Side chains at a nanobody interface with a DUF2147 protein

A strand tyrosine, touched by all three binding loops of the starting nanobody, marks this site on the DUF2147 domain-containing protein of Bradyrhizobium. Every structure and binding outcome here comes from prediction, and none from measurement.

Target: MKKLLTCVAAMGCLVALHSIAQARSAFDGSWDLVFVTQRGTCDPTYNFTVNITNGIVTHPNLIRFGGYVARSGAVRASVTVQDKFASGSGRLSSNSGRGRWSGHSGTARCSGYWTAQRN

Starting nanobody: EVQLVESGGGLVQPGGSLRLSCAASGFTFSNYIMSWVRQAPGKGLEWIGRIAHHGKANYNPSLESLVTISRDNSKNTLYLQMNSLRAEDTATYYCARDEPFSIFNKLDFDYWGQGTTVTVSS

Predicted structure:
């Protein structure tokens, strides 16, 4: 719905996915992530890259990886593949970011923090 | 089918340097994280480091001063530069195709090369 103000009063319309797309584009680009494990038996660190396009976080070969970045820089993302799950949240600034993550694969459960650097 | 082929191993003197290569085929190399792993005689697998699709690497802290990982996506090739080699760096070196869920199961990579042997000896 492109005219959000009109819909709220009349029909209880959904908040459109298009709101504030330009503000979220400030974080668009390629971002290098480092996941650091603080709890559990996972690898101590893991690095990978994500793309952000119009605030949407994607990964080139993990199709079910999904996330978004709000206008404020707040970010949330998750991925599920079979019995594996991971999620994270945090905040991006213009060239960096940080937050927390948690996840599991079967009975292996881990959590920690992540950092990001714009590429 | 996915194939990874290491090369460049051999005999090198202590203090020497060596560059290993891993030729990749059967997948879109530039979309994948890649790792190097080694196994010294009589020891378990030791993760060396990984490199993201556009070239940022992360290393095992115990090896960080000795190695540099790079990649050339136009040639579908992964590299491991090793410097100041010691006898304890004698091992078979493997490249592996990596993915983010590998964080949960260390060294549980879906495709491995056959390995190339490096011997550091006088």
């Amino acid at each position: 719905m492109k005219k959000l103000l009109t819909c709220v009063a009349a029909m209880g319309c959904l908040v459109a996915l298009h709101s504030i797309a330009q503000a979220r584009s400030a974080f668009d680009g390629s971002w290098d992530l480092v996941f650091v494990t603080q709890r559990g038996t996972c690898d101590p660190t893991y690095n990978f890259t994500v793309n952000i396009t119009n605030g949407i976080v994607t990964h080139p070969n993990l199709i079910r990886f999904g996330g978004y970045v709000a206008r404020s820089g707040a970010v949330r993302a998750s991925v599920t593949v079979q019995d594996k799950f991971a999620s994270g949240s945090g905040r991006l600034s213009s060239n960096s970011g940080r937050g927390r993550w948690s996840g599991h694969s079967g009975t292996a459960r881990c959590s920690g923090y992540w950092t990001a650097q714009r590429n | 089918e996915v194939q990874l082929v290491e090369s460049g191993g051999g005999l090198v003197q202590p203090g020497g340097s060596l560059r290993l290569s891993c030729a990749a085929s059967g997948f879109t190399f530039s979309n994948y994280i890649m790792s190097w792993v080694r196994q010294a005689p009589g020891k378990g697998l030791e993760w060396i480091g990984r490199i993201a699709h556009h070239g940022k690497a992360n290393y095992n802290p115990s090896l960080e001063s000795l190695v540099t990982i790079s990649r050339d996506n136009s040639k579908n090739t992964l590299y491991l530069q090793m410097n100041s080699l010691r006898a304890e760096d004698t091992a078979t070196y493997y490249c592996a195709r990596d993915e983010p869920f590998s964080i949960f199961n260390k060294l549980d990579f879906d495709y491995w090369g056959q390995g190339t042997t490096v011997t550091v000896s006088s």

That tyrosine is target Y46. Numbering runs sequentially along each chain and follows no antibody scheme. Each round mutates the reference, meaning the best binder so far.

Round 1. H54Q+I103L changes two loops. In CDR2, H54 hydrogen-bonds to target D32, T49 and N119; in CDR3, I103 rests against target Y46 and W101 and pairs backbones with D43. With both mutations in place, the binder is predicted to underperform the reference badly. No reliable pose emerges, and either change could be responsible.

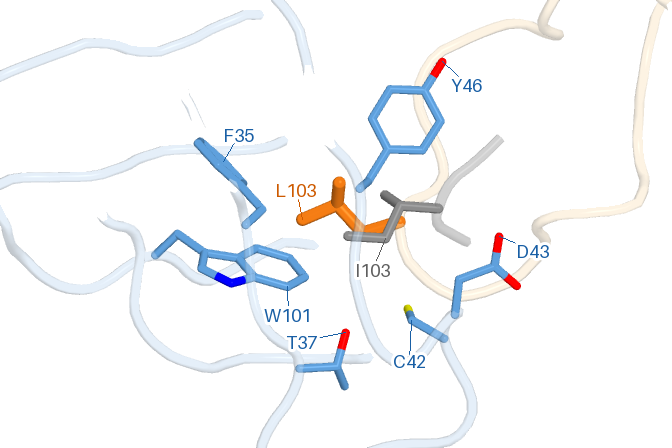
I103L overlaid on the earlier pose near target D43, Y46 and W101, with the old side chain gray, the new one orange and target residues blue. Each close-up shows one of several predicted models, with close polar atoms joined by dashes; a bond that most other predictions lack is treated as absent in the text.

Round 2. R50S+D98G removes two charges. R50 in CDR2 forms a salt bridge with target D43, bonds to the T45 backbone and lies against Y46 and N47; D98 in CDR3 hydrogen-bonds to target Y46. Following these mutations, the binder is expected to bind far less tightly. It cannot be placed confidently, perhaps because neither small replacement reaches the old partners.

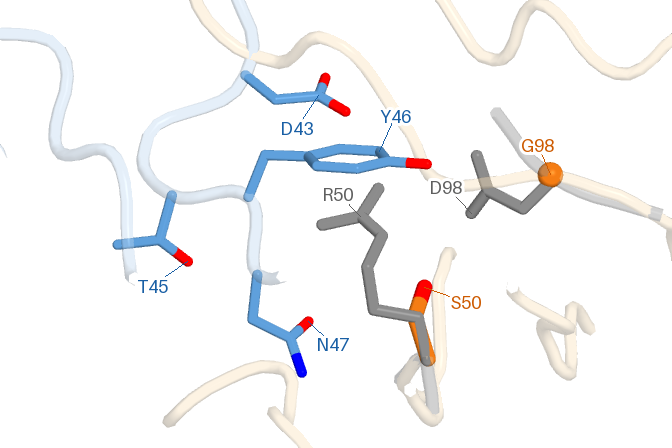
R50S+D98G overlaid on the earlier pose, with target D43, T45, Y46 and N47.

Round 3. R50T changes only the arginine that pairs with target D43. The R50T variant binds far worse in the prediction, with no dependable pose. Threonine is short and neutral, so this position probably needs arginine's reach, its charge or both.

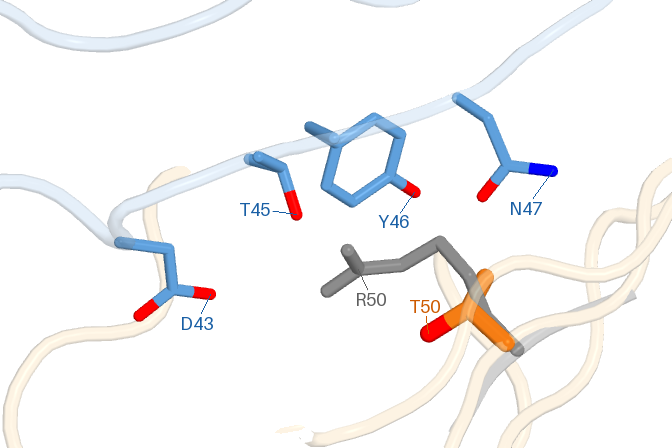
R50T overlaid on the earlier pose, beside target D43 and Y46.

Round 4. K56R replaces a CDR2 lysine that touches target D32 and makes a backbone hydrogen bond to N47. With this mutation, predicted binding improves, and K56R joins the reference. Arginine keeps both interactions, so these contacts do not explain the gain.

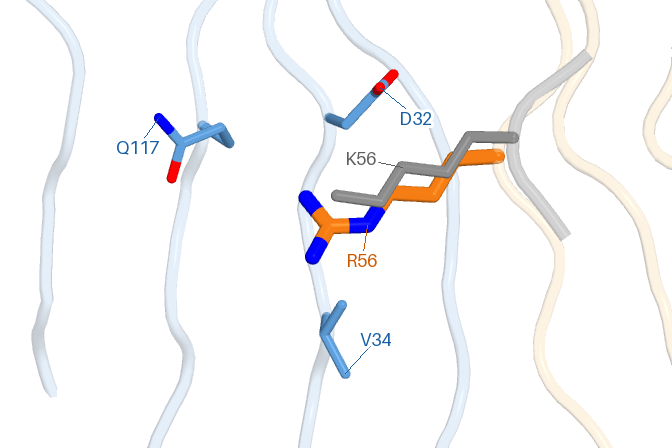
K56R with target D32, V34 and Q117.

Round 5. H53Q+H54G replaces neighboring CDR2 histidines. H53 leans on target T49 and P60, while H54 hydrogen-bonds to target D32 and T49. By prediction, this variant should bind more tightly than the reference, and both mutations are kept. Q53 hydrogen-bonds to target H59 and the T49 backbone, while G54 only grazes T49. The flexible amide may more than repay the lost bonds, although neither mutation is tested alone.

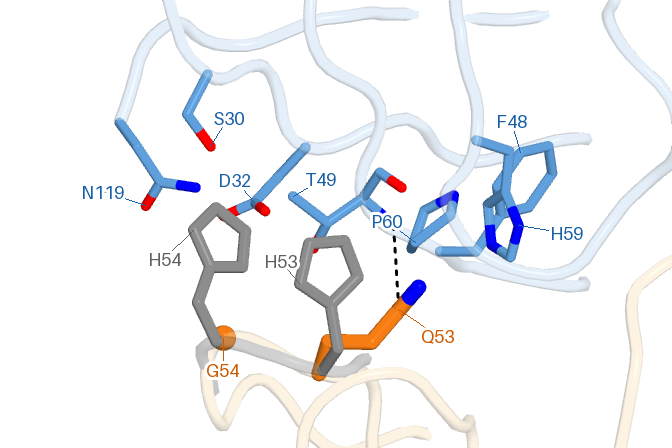
H53Q+H54G with target D32, T49, H59 and P60.

Round 6. Q53E+E99A alters that glutamine, bonded to target T49 and H59, and a CDR3 glutamate whose backbone bonds to target Y46. On this prediction, the pair would make binding much stronger, and it enters the reference. E53 keeps both bonds and adds contact with target F48, while A99 just brushes target K84. Nearby, binder N58 takes over the bond to the target T45 backbone from R50, and R56 loses a salt bridge to target D32. Glutamate may suit target H59 better, or removing the charge at 99 may help CDR3 settle.

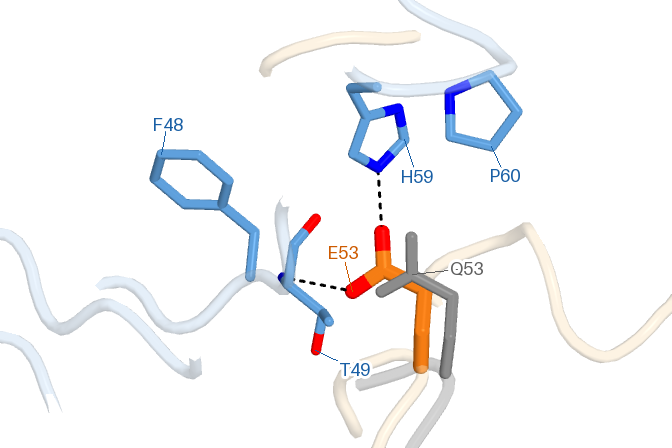
Q53E with target F48, T49 and H59.

Round 7. N58K+S102A changes two hydrogen-bonding side chains: N58 in CDR2 reaches the target T45 backbone, and S102 in CDR3 reaches target Y46. With both in place, the modelled binder appears to fall far short of the reference. K58 lies against target V34 and N47, and A102 keeps a backbone bond and packing with target Y46. Losing either side-chain bond could account for the drop.

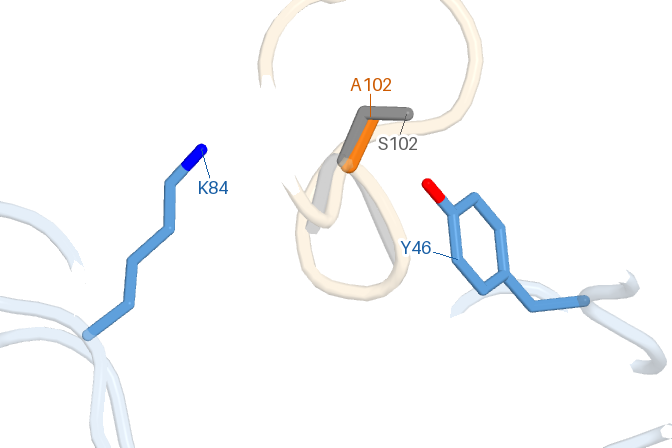
S102A with target Y46 and K84.

Round 8. A99S+L107F alters CDR3, where A99 hardly meets target K84 and L107 has no lasting target contact. Following these mutations, the binder is expected to bind less tightly. S99 gains a backbone bond to target Y46 and F107 still finds no steady partner, while binder P100 loses its contacts with target V81 and K84. A shift of the loop is a plausible cause.

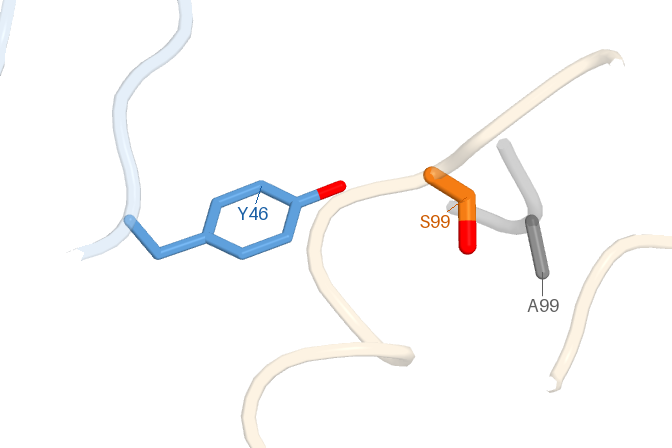
A99S beside target Y46, with the old binder overlaid on the new pose.

Round 9. S102Q+I103L changes the serine bonded to target Y46 and the isoleucine nestled among target F35, C42, Y46 and W101. The variant binds far worse in the model. Q102 keeps only its backbone bond, and L103 loses target F35 and C42. Leucine matches isoleucine in size but branches differently, so shape may matter alongside the missing hydroxyl.

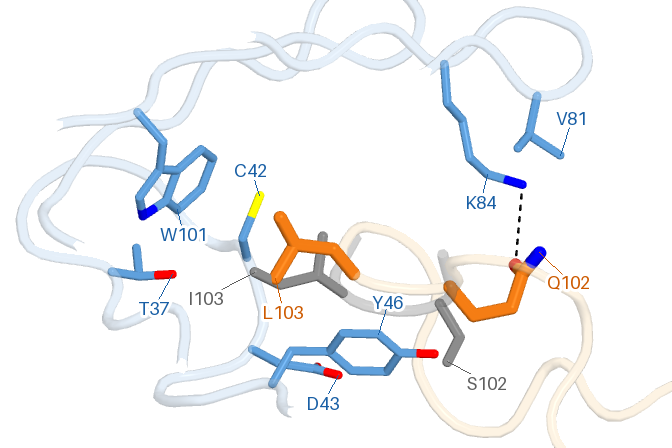
S102Q+I103L with target C42, D43, Y46 and W101.

Round 10. Y32H+S102W replaces a CDR1 tyrosine that bonds to and rests on target N61, along with the serine bonded to target Y46. For this pair, computed binding suffers greatly. H32 retains the hydrogen bond without the packing, and W102 leaves Y46 for target V81 and K84. The indole may be too bulky for serine's place.

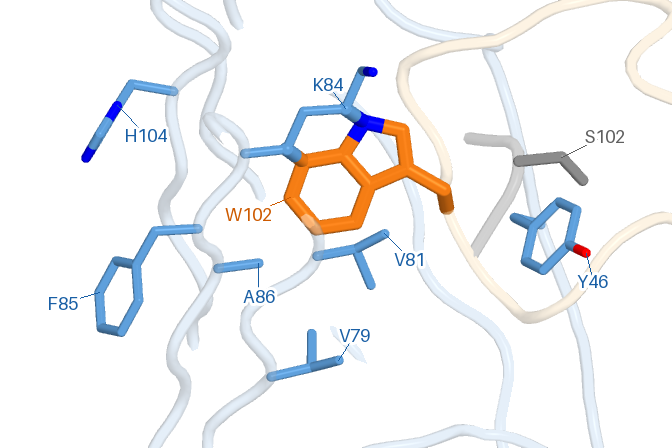
S102W with target Y46, V81 and K84.

Round 11. R50I+P100N replaces the arginine paired with target D43 and a CDR3 proline that touches target L62 and V81 and bonds through its backbone to K84. This variant is predicted to bind far less tightly than the reference. No trustworthy pose results. Losing arginine may suffice, as in round 3, so proline's share is unknown.

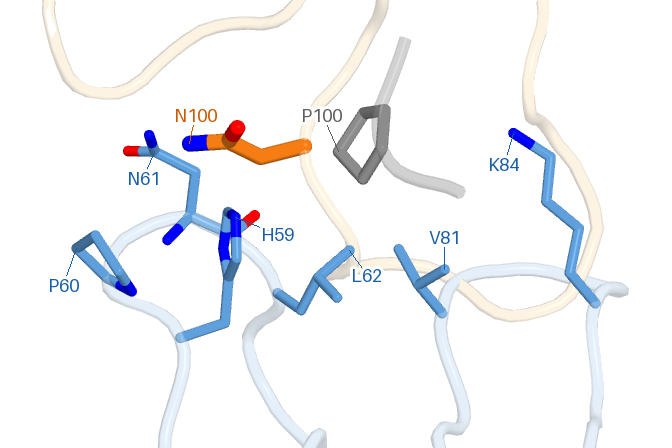
P100N overlaid on the earlier pose, near target L62, V81 and K84.

Round 12. I103V+D108G changes the isoleucine lying among target F35, C42, Y46 and W101, and a CDR3 aspartate that forms a salt bridge with target K84. On this prediction, the pair would make binding much weaker. The pose is uncertain; reduced nonpolar packing and the lost charge are both possible reasons.

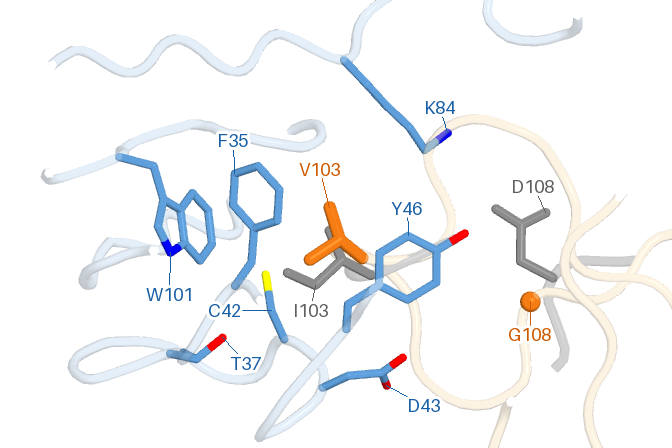
I103V+D108G with target F35, Y46, K84 and W101.

Round 13. F104N replaces a CDR3 ring that contacts target C42, K84, G103, H104 and S105. With F104N in place, the binder is predicted to trail the reference by a wide margin, and it finds no convincing pose. A small polar amide probably cannot cover the surface that phenylalanine buries.

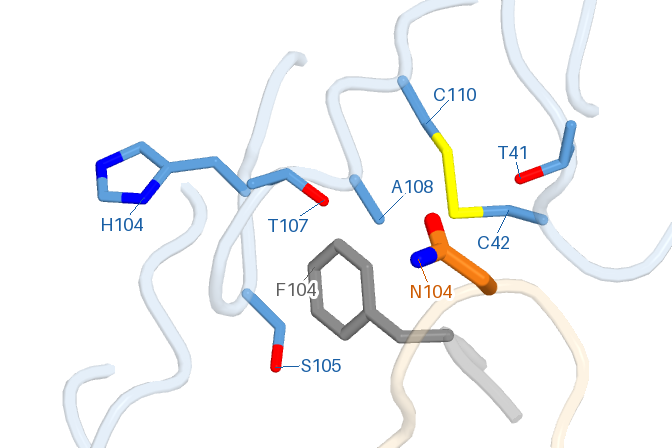
F104N overlaid on the earlier pose, near target C42, H104 and S105.

Round 14. S102W alone replaces the serine that holds target Y46 through both backbone and hydroxyl. Following S102W, the binder is expected to bind much less tightly. Tryptophan touches Y46 but makes neither bond, and binder N58 and P100 lose their bonds to target T45 and K84. Together with the alanine and glutamine variants, this suggests a need for both small size and a hydroxyl.

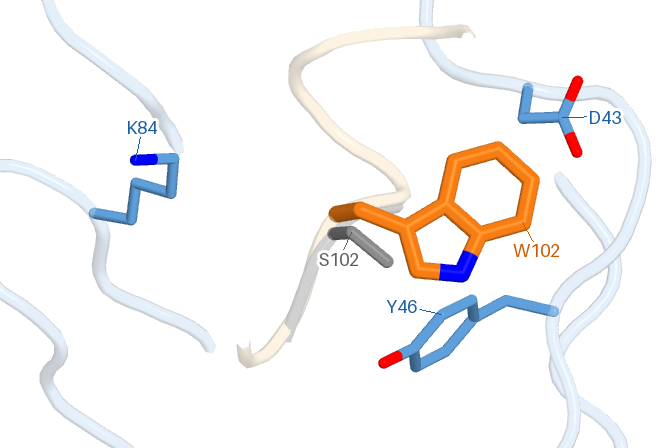
S102W with target D43, Y46 and K84.

Round 15. I33S+A52P changes I33 in CDR1, which rests on target Y46, and A52 in CDR2, which meets target N47. This variant binds far worse by computation. S33 has no steady contact, and P52 only skims target T49. Serine probably leaves the tyrosine less covered, and proline may strain CDR2, but the effects cannot be separated.

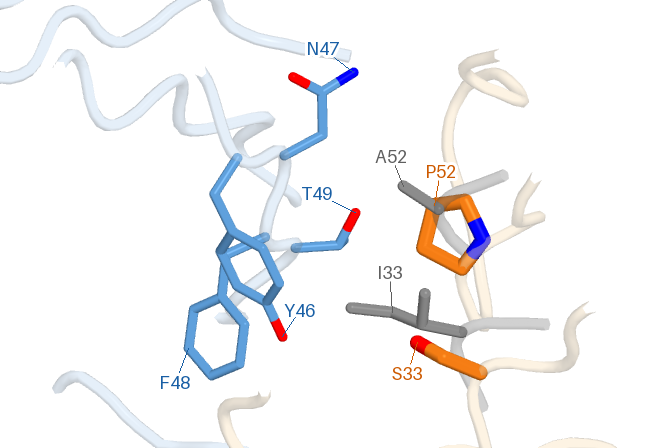
I33S+A52P with target Y46, N47, F48 and T49.

Round 16. R56T+S102W changes the arginine lying against target N47 and the serine bonded to target Y46. For this combination, predicted binding suffers severely, leaving no reliable pose. S102W is very costly alone, so little can be inferred about threonine at 56.

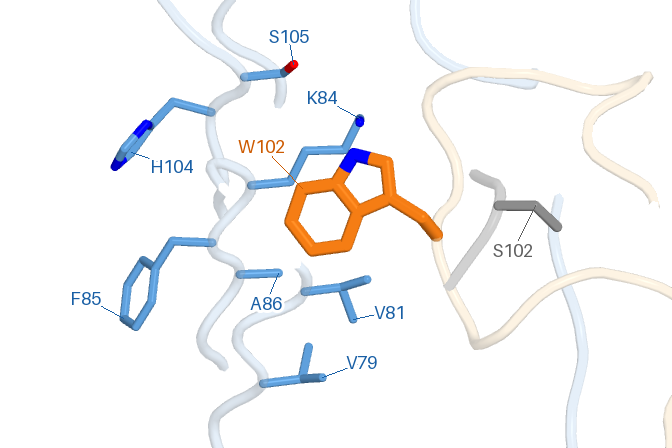
S102W with target V81, K84 and H104.

The best design is the reference set in round 6. It carries H53E+H54G+K56R+E99A and is predicted to bind far better than the start, with a confidently modelled interface.

Final nanobody: EVQLVESGGGLVQPGGSLRLSCAASGFTFSNYIMSWVRQAPGKGLEWIGRIAEGGRANYNPSLESLVTISRDNSKNTLYLQMNSLRAEDTATYYCARDAPFSIFNKLDFDYWGQGTTVTVSS

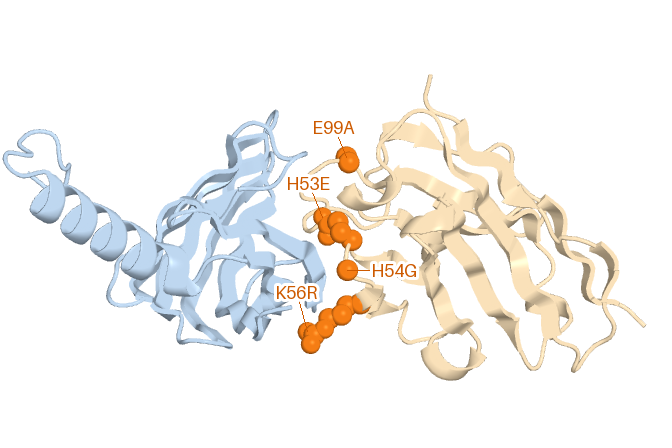
The final complex, with the target pale blue, the binder pale orange and side chains that differ from the start as orange spheres.

The predictions favor a binder that surrounds target Y46 with nonpolar I33, F101 and I103 and the small hydroxyl of S102. They favor a long positive side chain at 50, facing target D43, and an aromatic ring at 104. Single mutations support R50, S102 and F104, as well as arginine over lysine at 56.

Paired mutations give less direct support for glutamate at 53, bonded to target T49 and H59, and for small residues at 54 and 99. The same caution applies to keeping I33, N58, P100, I103 and D108, while the case for F101 rests on contacts alone. The changes to avoid, on these predictions, are a short neutral residue at 50, bulk at 102 and a small polar residue at 104.